User: I want to learn what makes a nanobody suit one target, a lamin tail-like protein from Nocardia, possibly just one domain of it. How does the starting design sit?
Target: MLAAPAQASTPGACLVIENNTRGTVRIIVENYEYKGTTRDIPASAHSFVDHADGRHLVTHDGSWKLTAPRGTWRYNAEQNWGGQCNGTWAYTVG
Starting nanobody: DVQLVESGGGLVQPGGSLRLSCAASGRTFSDYSFGWFRQAPGKAREFVVAIDDDGYTADAVSLEGRFTISRDNAKNTVYLQINSLRPEDTAVYYCASSLDKLFGYGPGESRFDYWGQGTLVTVSS

Computed backbone of the complex, before any changes:
């Protein structure tokens, strides 16, 4: 069994939460660098997960970990938001 | 431990279709999530699609729904159906697995613990 290639993942992907439900969705970011970051996303809204200064949170190892209601992941490598993101992960609830 | 072996790669023409297989050996196939990644020469490996143990899927938007993952728990096999192939789909395709659920855990490369050796898909006229 060959090991996976050395770290080929692309850090820097942003996180967007898309709430397609009629209620508020709470998410908690579990990535160690952002431990406990919590966001409440209003019904029918979408939002980047950001630092207090408005900069987008970005992955350090290419993956997000969330405590959240059941949802679906999508990745868009071309959604770079003026260079702030190296792609974007979207997590859609509802 | 899980061992993964991809097959089905080869030379195809633009516009064609191809189905890749990932045979998994080891215990508890039905408990694992699986993902497909690809790596073109000189580029970073990128996420294609993933499937959870209960059938939830994740995909890459830029691939425009041309890539479909499925699983057959009876045969311990994961499939990647690739349609409307384009030259930029030329890459080595890798199957990967993890016990982590897609629910809440993004299917980025760092989440997967076990990887296959890859199978080459070449799209050219």

Advisor: No molecule discussed here has been made or tested; the structures and the binding effects alike are computed predictions. Numbers count straight along each chain, not by an antibody scheme. In the modelled complex, CDR2 and CDR3 cover a patch of the target rich in tryptophan, with arginine R70 at one side. From CDR2, D54 forms a salt bridge with R70, Y56 packs on R70, A58 rests on W73, and D59 pairs backbone to backbone with W73 and Y75. From CDR3, F103 covers P69 and R70, G104 and G106 pair through their backbones with L66 and W64, and P107 lies against W73 and W89. Framework residues F47 and V61 help at W89 and along R74 to N76.

User: Take the mutant with D59E, F103S and G108P. D59 has its backbone pairing, F103 packs on P69 and R70, and G108 only grazes G62 and S63. Does this trio bring about stronger binding than the parent sequence?

Advisor: No, binding is predicted to weaken, and by a large margin, so the parent stays. The model settles on no trustworthy arrangement, so the new contacts can't be read. Proline at 108 may stiffen a loop that glycine leaves flexible, but the substitutions aren't separated.

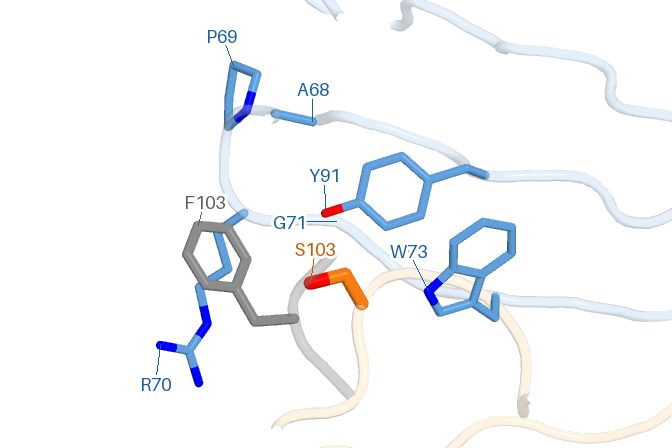
F103S near target residues P69, R70 and W73, laid onto the earlier pose, with the old side chain gray, the new one orange and the target blue. Throughout, dashed lines are the polar contacts of just the one model drawn; the description keeps to bonds found in a majority of the models.

User: Next, D54T with P107G. D54 holds the salt bridge to R70, and P107 packs on W73 and W89. True or false: this mutant would outperform the parent sequence in binding the target?

Advisor: False; it is predicted to underperform badly, and the parent is unchanged. Again no reliable pose emerges. Threonine has no charge to offer R70, and glycine has no side chain to lay against the tryptophans, so either loss could plausibly contribute.

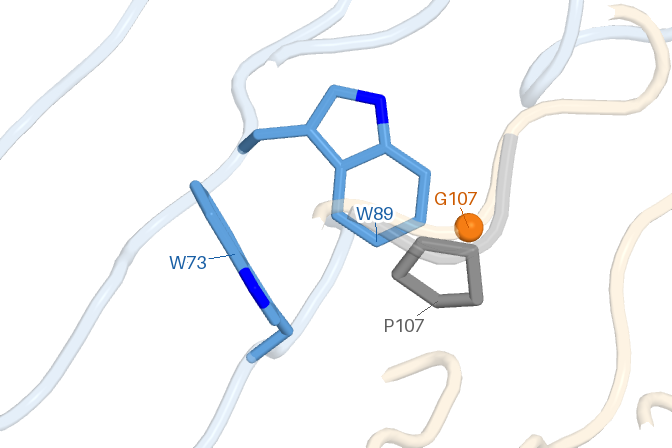
P107G beside target residues W73 and W89.

User: What about D54E plus A58K? D54 is the partner of R70, and A58 is the small residue resting on W73. What's the effect on binding?

Advisor: Negative, and strongly so in the prediction; the parent stands. The placement is too uncertain to list contacts. Glutamate keeps the negative charge, so the likelier problem is lysine, which puts a long, charged chain where a small nonpolar one sat. That remains an inference, since the two weren't tried apart.

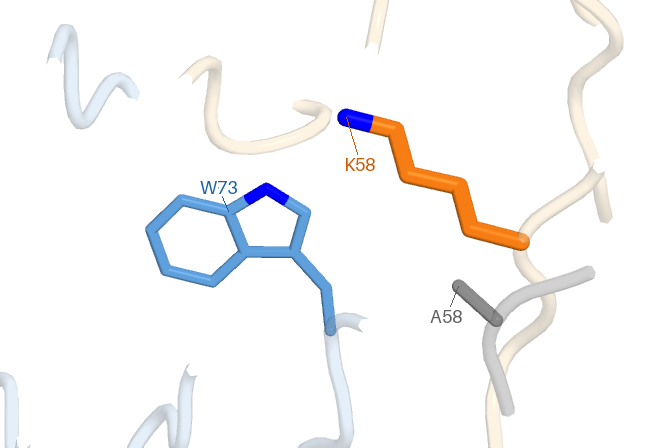
A58K beside target residue W73.

User: Suppose Y56T and G108L were present. Y56 packs on R70, while G108 makes only slight contact with G62 and S63. Would this become a poorer binder?

Advisor: Yes, a much poorer one by prediction, so the parent carries on. The model can't place this mutant with confidence either. Threonine lacks the aromatic ring that tyrosine lays on R70, which may be part of the cost; leucine's added bulk in the loop may be another.

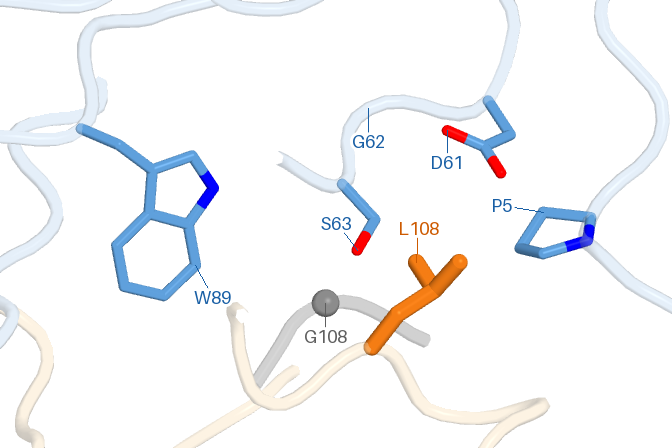
G108L near target residues P5, D61, G62, S63 and W89.

User: What happens to binding if we go with Y56A, Y105F and E109H? Y56 covers R70, Y105 packs on K65 with a backbone hydrogen bond to W73, and E109 brushes S63.

Advisor: Binding is predicted to get weaker, though not drastically, and the parent is kept. F105 keeps both of Y105's contacts, and H109 even gains packing and a backbone pairing with D61. A56, however, scarcely reaches R70. Losing the ring there is the likeliest reason, though the trio was only tried together.

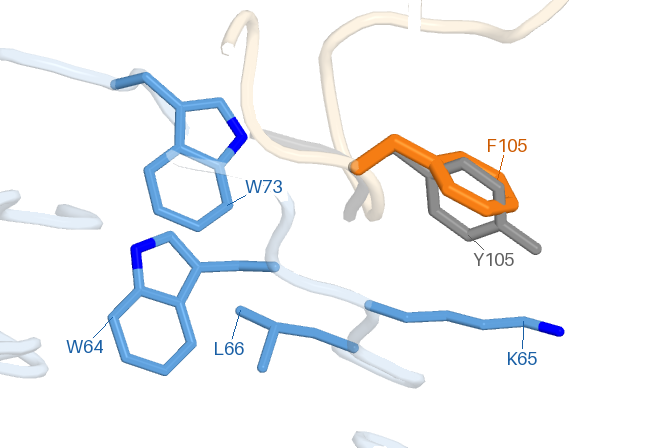
Y105F near target residues W64, K65, L66 and W73.

User: I only have budget for mutants that improve binding. Does T57I with G106Y qualify? T57 lightly touches T72 and W73, and G106 pairs with W64 through its backbone.

Advisor: It doesn't; predicted binding goes down, and the parent remains. I57 keeps the same light touch. Y106 packs widely, on L15, T59, W64, W73 and W89, and its side chain hydrogen-bonds to the backbone of T59. But the backbone pairing with W64 goes, as do V61's packing on Y75 and S110's hydrogen bonds to D61 and S63. Perhaps so large a side chain pushes its neighbors out of place.

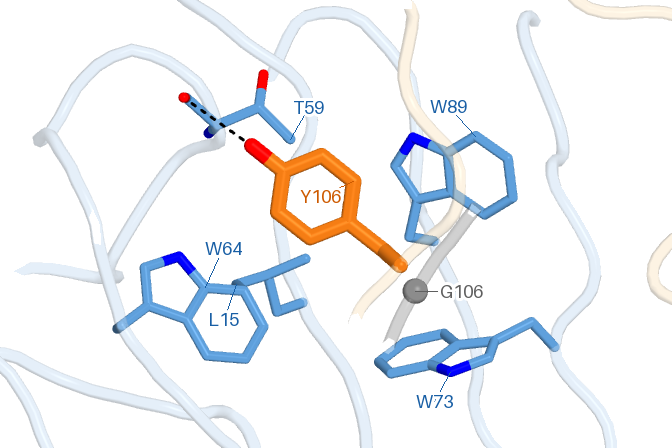
G106Y among target residues L15, T59, W64, W73 and W89.

User: Now F103T and G104L. F103 packs on P69 and R70, and G104 pairs with L66 backbone to backbone. Does this mutant bind more strongly than the parent sequence?

Advisor: No, the prediction is weaker binding, and the parent holds. T103 still packs on R70 and adds a backbone hydrogen bond to Y91, but leaves P69. L104 keeps the pairing with L66. These contacts don't really explain the drop, and nothing here shows which substitution is responsible.

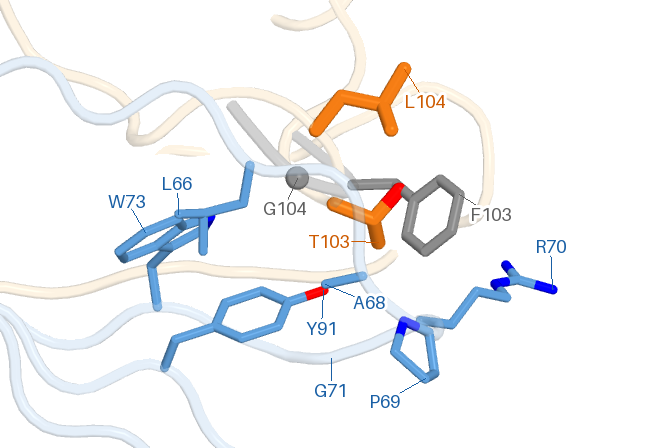
F103T and G104L near target residues L66, A68, P69, R70 and Y91.

User: True or false: a mutant with D54N and G108S would outperform the parent sequence? D54 is the salt-bridge partner of R70, and G108 sits lightly by G62 and S63.

Advisor: False; it is expected to do far worse, so the parent is retained. No dependable pose comes out. Asparagine is close to aspartate in size but carries no charge, so the lost attraction to R70 is a reasonable suspect. G108S can't be cleared, though.

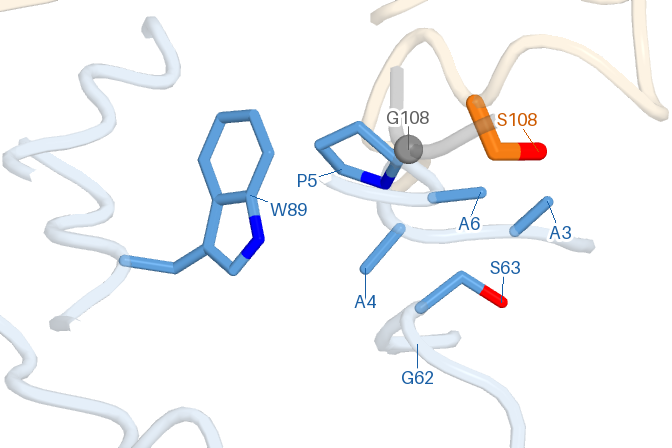
G108S near target residues P5, G62, S63 and W89.

User: Consider L102F, G104S and G106P. L102 makes a backbone hydrogen bond to W73, G104 pairs with L66, and G106 pairs with W64. The effect on binding?

Advisor: Positive, by prediction, and this mutant becomes the new parent. The pose shifts. P106 now packs on W64, W73 and W89, F103 moves from R70 to W73, and Y105 reaches W64 but gives up its backbone bond to W73. F102 and S104 make only slight contacts, with R70 and L66. A compact, nonpolar proline among tryptophans is a likely contributor, though the three substitutions came as a set.

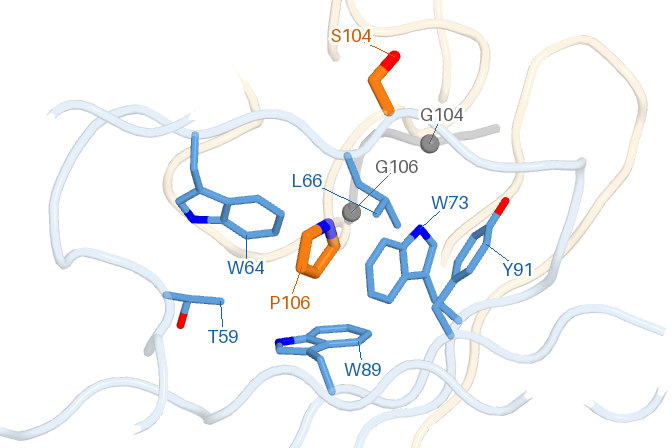
G106P and G104S near target residues T59, W64, L66, W73 and W89.

User: Suppose that new parent also had D53E and Y105G. D53 has no steady contact with the target, and Y105 packs on W64 and K65. Would it become a poorer binder?

Advisor: No, a better one in the prediction, and it becomes the parent. G105 gives up the packing but makes a backbone hydrogen bond to W73. Nearby, the binder's R111 now packs on G62 and hydrogen-bonds to the backbones of G62 and W64, while P106 loses W64. Small, flexible glycine may let the loop settle differently. E53 still has no steady contact, so its share is unclear.

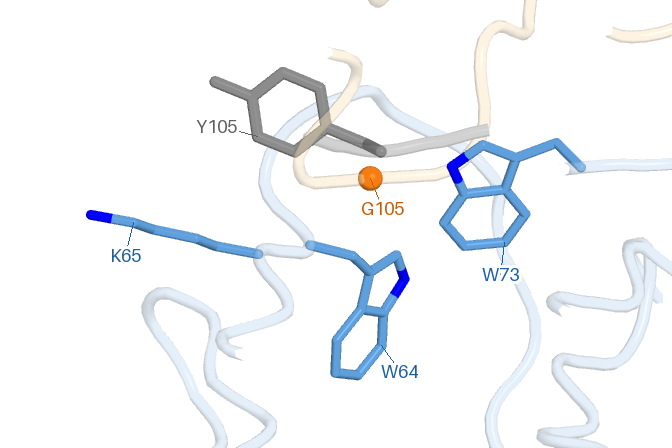
Y105G near target residues W64, K65 and W73.

User: What happens if we go with G105N and P106F? G105 has its backbone bond to W73, and P106 packs on W73 and W89.

Advisor: Binding is predicted to fall sharply, so the parent doesn't change. The model finds no arrangement it can stand behind. Both new side chains are larger than the old ones, and crowding is a fair guess, even though phenylalanine is as nonpolar as this site seems to like.

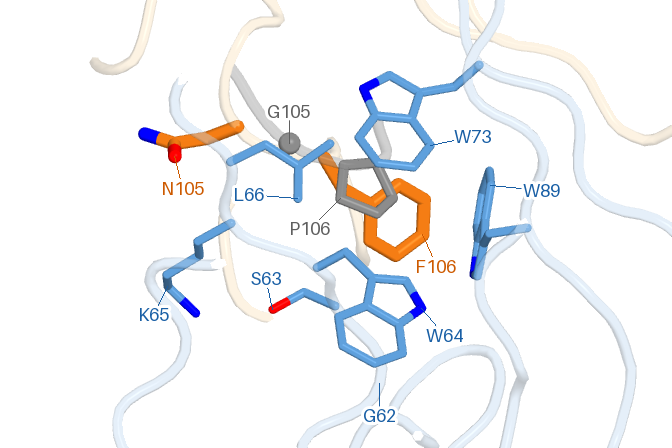
P106F and G105N near target residues W64, K65, L66, W73 and W89.

User: Same budget, improvements only: does G105P with P106I qualify? The old residues are the same pair, G105 bonded to W73 and P106 packed on W73 and W89.

Advisor: It doesn't; predicted binding drops steeply, and the parent stays. The pose shifts again. P105 just grazes W64, and I106 keeps W73 but not W89. D59 regains a backbone pairing with W73, yet D52's salt bridge with R70, S104's pairing with L66 and P107's packing on W73 all vanish. Rigid proline in place of flexible glycine at 105 may disturb the loop.

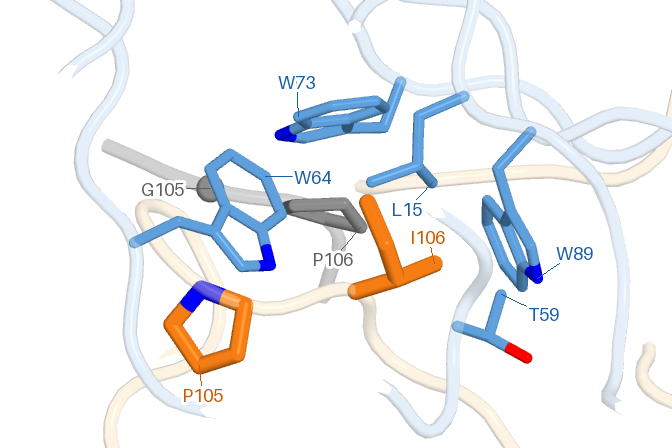
P106I and G105P near target residues L15, T59, W64, W73 and W89.

User: Does F102P with G105Y give stronger binding than the parent sequence? F102 makes a backbone hydrogen bond to R70, and G105 makes one to W73.

Advisor: No, weaker binding is predicted, and the parent is kept. Y105 packs on W64 and K65 and keeps the bond to W73, and D59 pairs with W73. But P102 hardly meets the target, touching W73 only lightly, and R111 loses its bond to the backbone of W64. The loss at 102 may outweigh the tyrosine's gains, though the pair isn't separated.

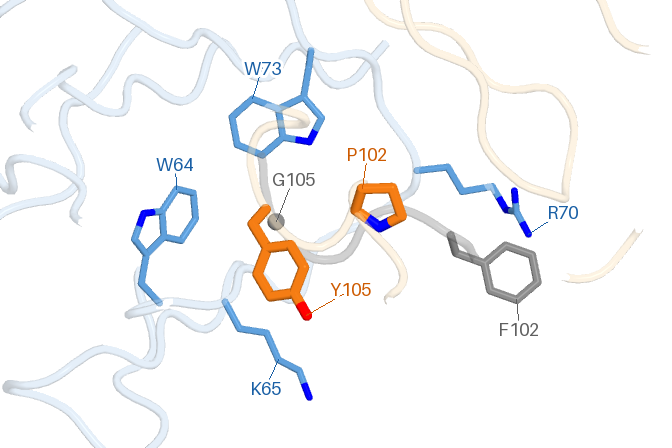
G105Y and F102P near target residues W64, K65, R70 and W73.

User: F103T comes up again, now with G108T. In this parent, F103 has a backbone hydrogen bond to W73, and G108 barely meets W89. True or false: this mutant would outperform the parent sequence?

Advisor: True, it is predicted to outperform it, and it takes over as parent. T103 pairs with A68 through its backbone and packs on A68 and R70, while T108 packs on T59 and W89. Y56 reaches G71, and D59 and F102 each gain a backbone bond to W73. In exchange, D52 loses its salt bridge with R70 and R111 leaves G62. Threonine at 108 supplies a side chain where glycine had none, a plausible help. F103T fared worse in an earlier loop, so its value seems to depend on its surroundings.

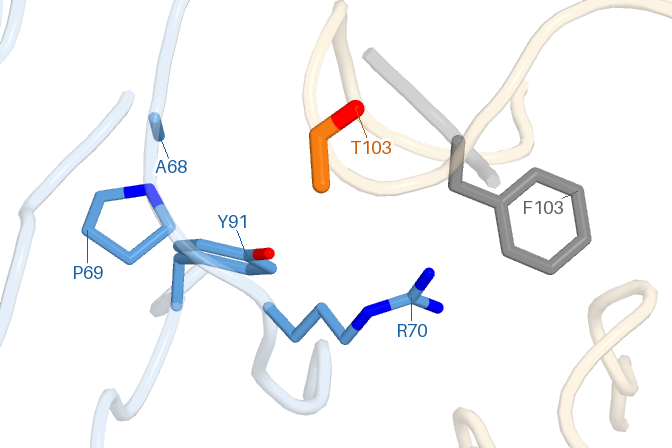
F103T near target residues A68, P69, R70 and Y91, with the old binder laid onto the new pose.

User: And T57S with G105E? T57 lightly touches T72 and W73, and G105 has the backbone bond to W73. The effect?

Advisor: Negative, and heavily so by prediction; the parent remains. S57 and E105 both keep the old contacts, and D52 regains its salt bridge with R70. The losses lie elsewhere: Y56 leaves G71, and T103 gives up A68 entirely. Glutamate brings bulk and charge where glycine had neither, which may unsettle the loop.

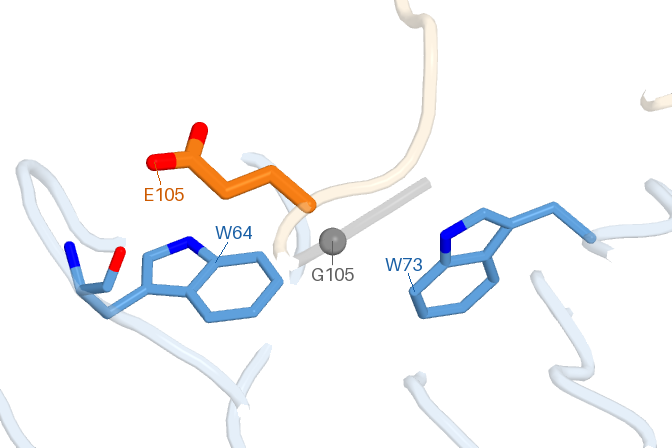
G105E near target residues W64 and W73.

User: Suppose D54S, S104D and P106N were present. D54 packs on R70 and forms a salt bridge with it, S104 pairs with L66, and P106 packs on L15, W64, W73 and W89. Would this be a poorer binder?

Advisor: Yes, a far poorer one in the prediction, so the parent stands. S54 scarcely touches R70, although D52 picks up a salt bridge there. D104 keeps the pairing with L66. N106 gains hydrogen bonds to G62 and W64 but leaves L15, and T103's pairing with A68 and T108's packing on T59 disappear. Losing the charge at 54 is a likely factor; the polar gains at 106 evidently don't make up the difference.

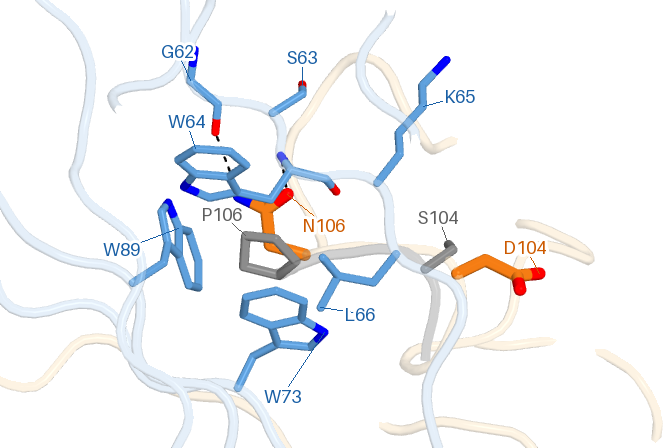
P106N and S104D near target residues G62, S63, W64, L66, W73 and W89.

User: So which design ends up best?

Advisor: The parent that last mutant was built on, carrying D53E, L102F, F103T, G104S, Y105G, G106P and G108T. It is predicted to bind far better than the starting design, through a confidently modelled interface.
Final nanobody: DVQLVESGGGLVQPGGSLRLSCAASGRTFSDYSFGWFRQAPGKAREFVVAIDEDGYTADAVSLEGRFTISRDNAKNTVYLQINSLRPEDTAVYYCASSLDKFTSGPPTESRFDYWGQGTLVTVSS

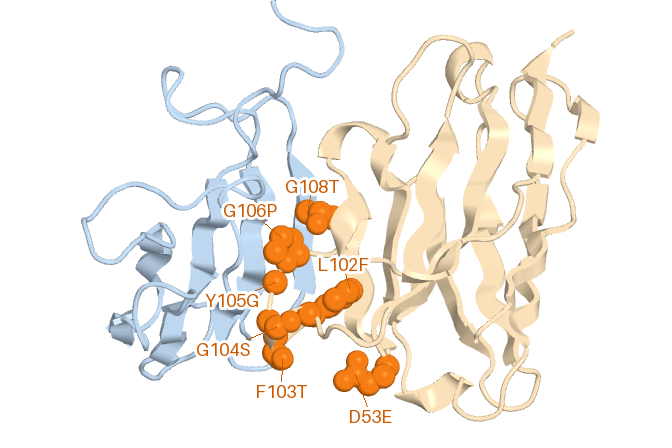
The whole final complex, target pale blue and binder pale orange, with the side chains that differ from the start shown as orange spheres.

User: What does this target want from a binder, then?

Advisor: The predictions favor a negative charge facing R70. D54 supplies it, and every mutant that replaced D54 did far worse, even with glutamate, though always alongside another substitution. Keep an aromatic ring at Y56, also over R70, and a small nonpolar residue at A58 against W73. D59 and V61 line up along the strand from W73 to N76, and F47 covers W89; D59E fared badly in company, while V61 and F47 were never varied.

In CDR3, the tryptophan patch favors compact, nonpolar packing: proline at 106 and 107. Tyrosine, phenylalanine, isoleucine and asparagine at 106 all came with weaker predicted binding. Position 105 seems best left as glycine, since asparagine, proline, tyrosine and glutamate each appeared in a mutant that lost ground. Phenylalanine at 102 and serine at 104 belong to the best design, but their own shares are unknown. Small threonines suit 103, by A68 and R70, and 108, by T59 and W89, at least in this final loop; proline, leucine and serine at 108 all came with large predicted losses.

Avoid, then, removing the charge at 54, putting a long charged chain against W73, or crowding the loop at 105 and 106. And don't judge by new contacts alone: several mutants gained some and were still predicted to bind less well.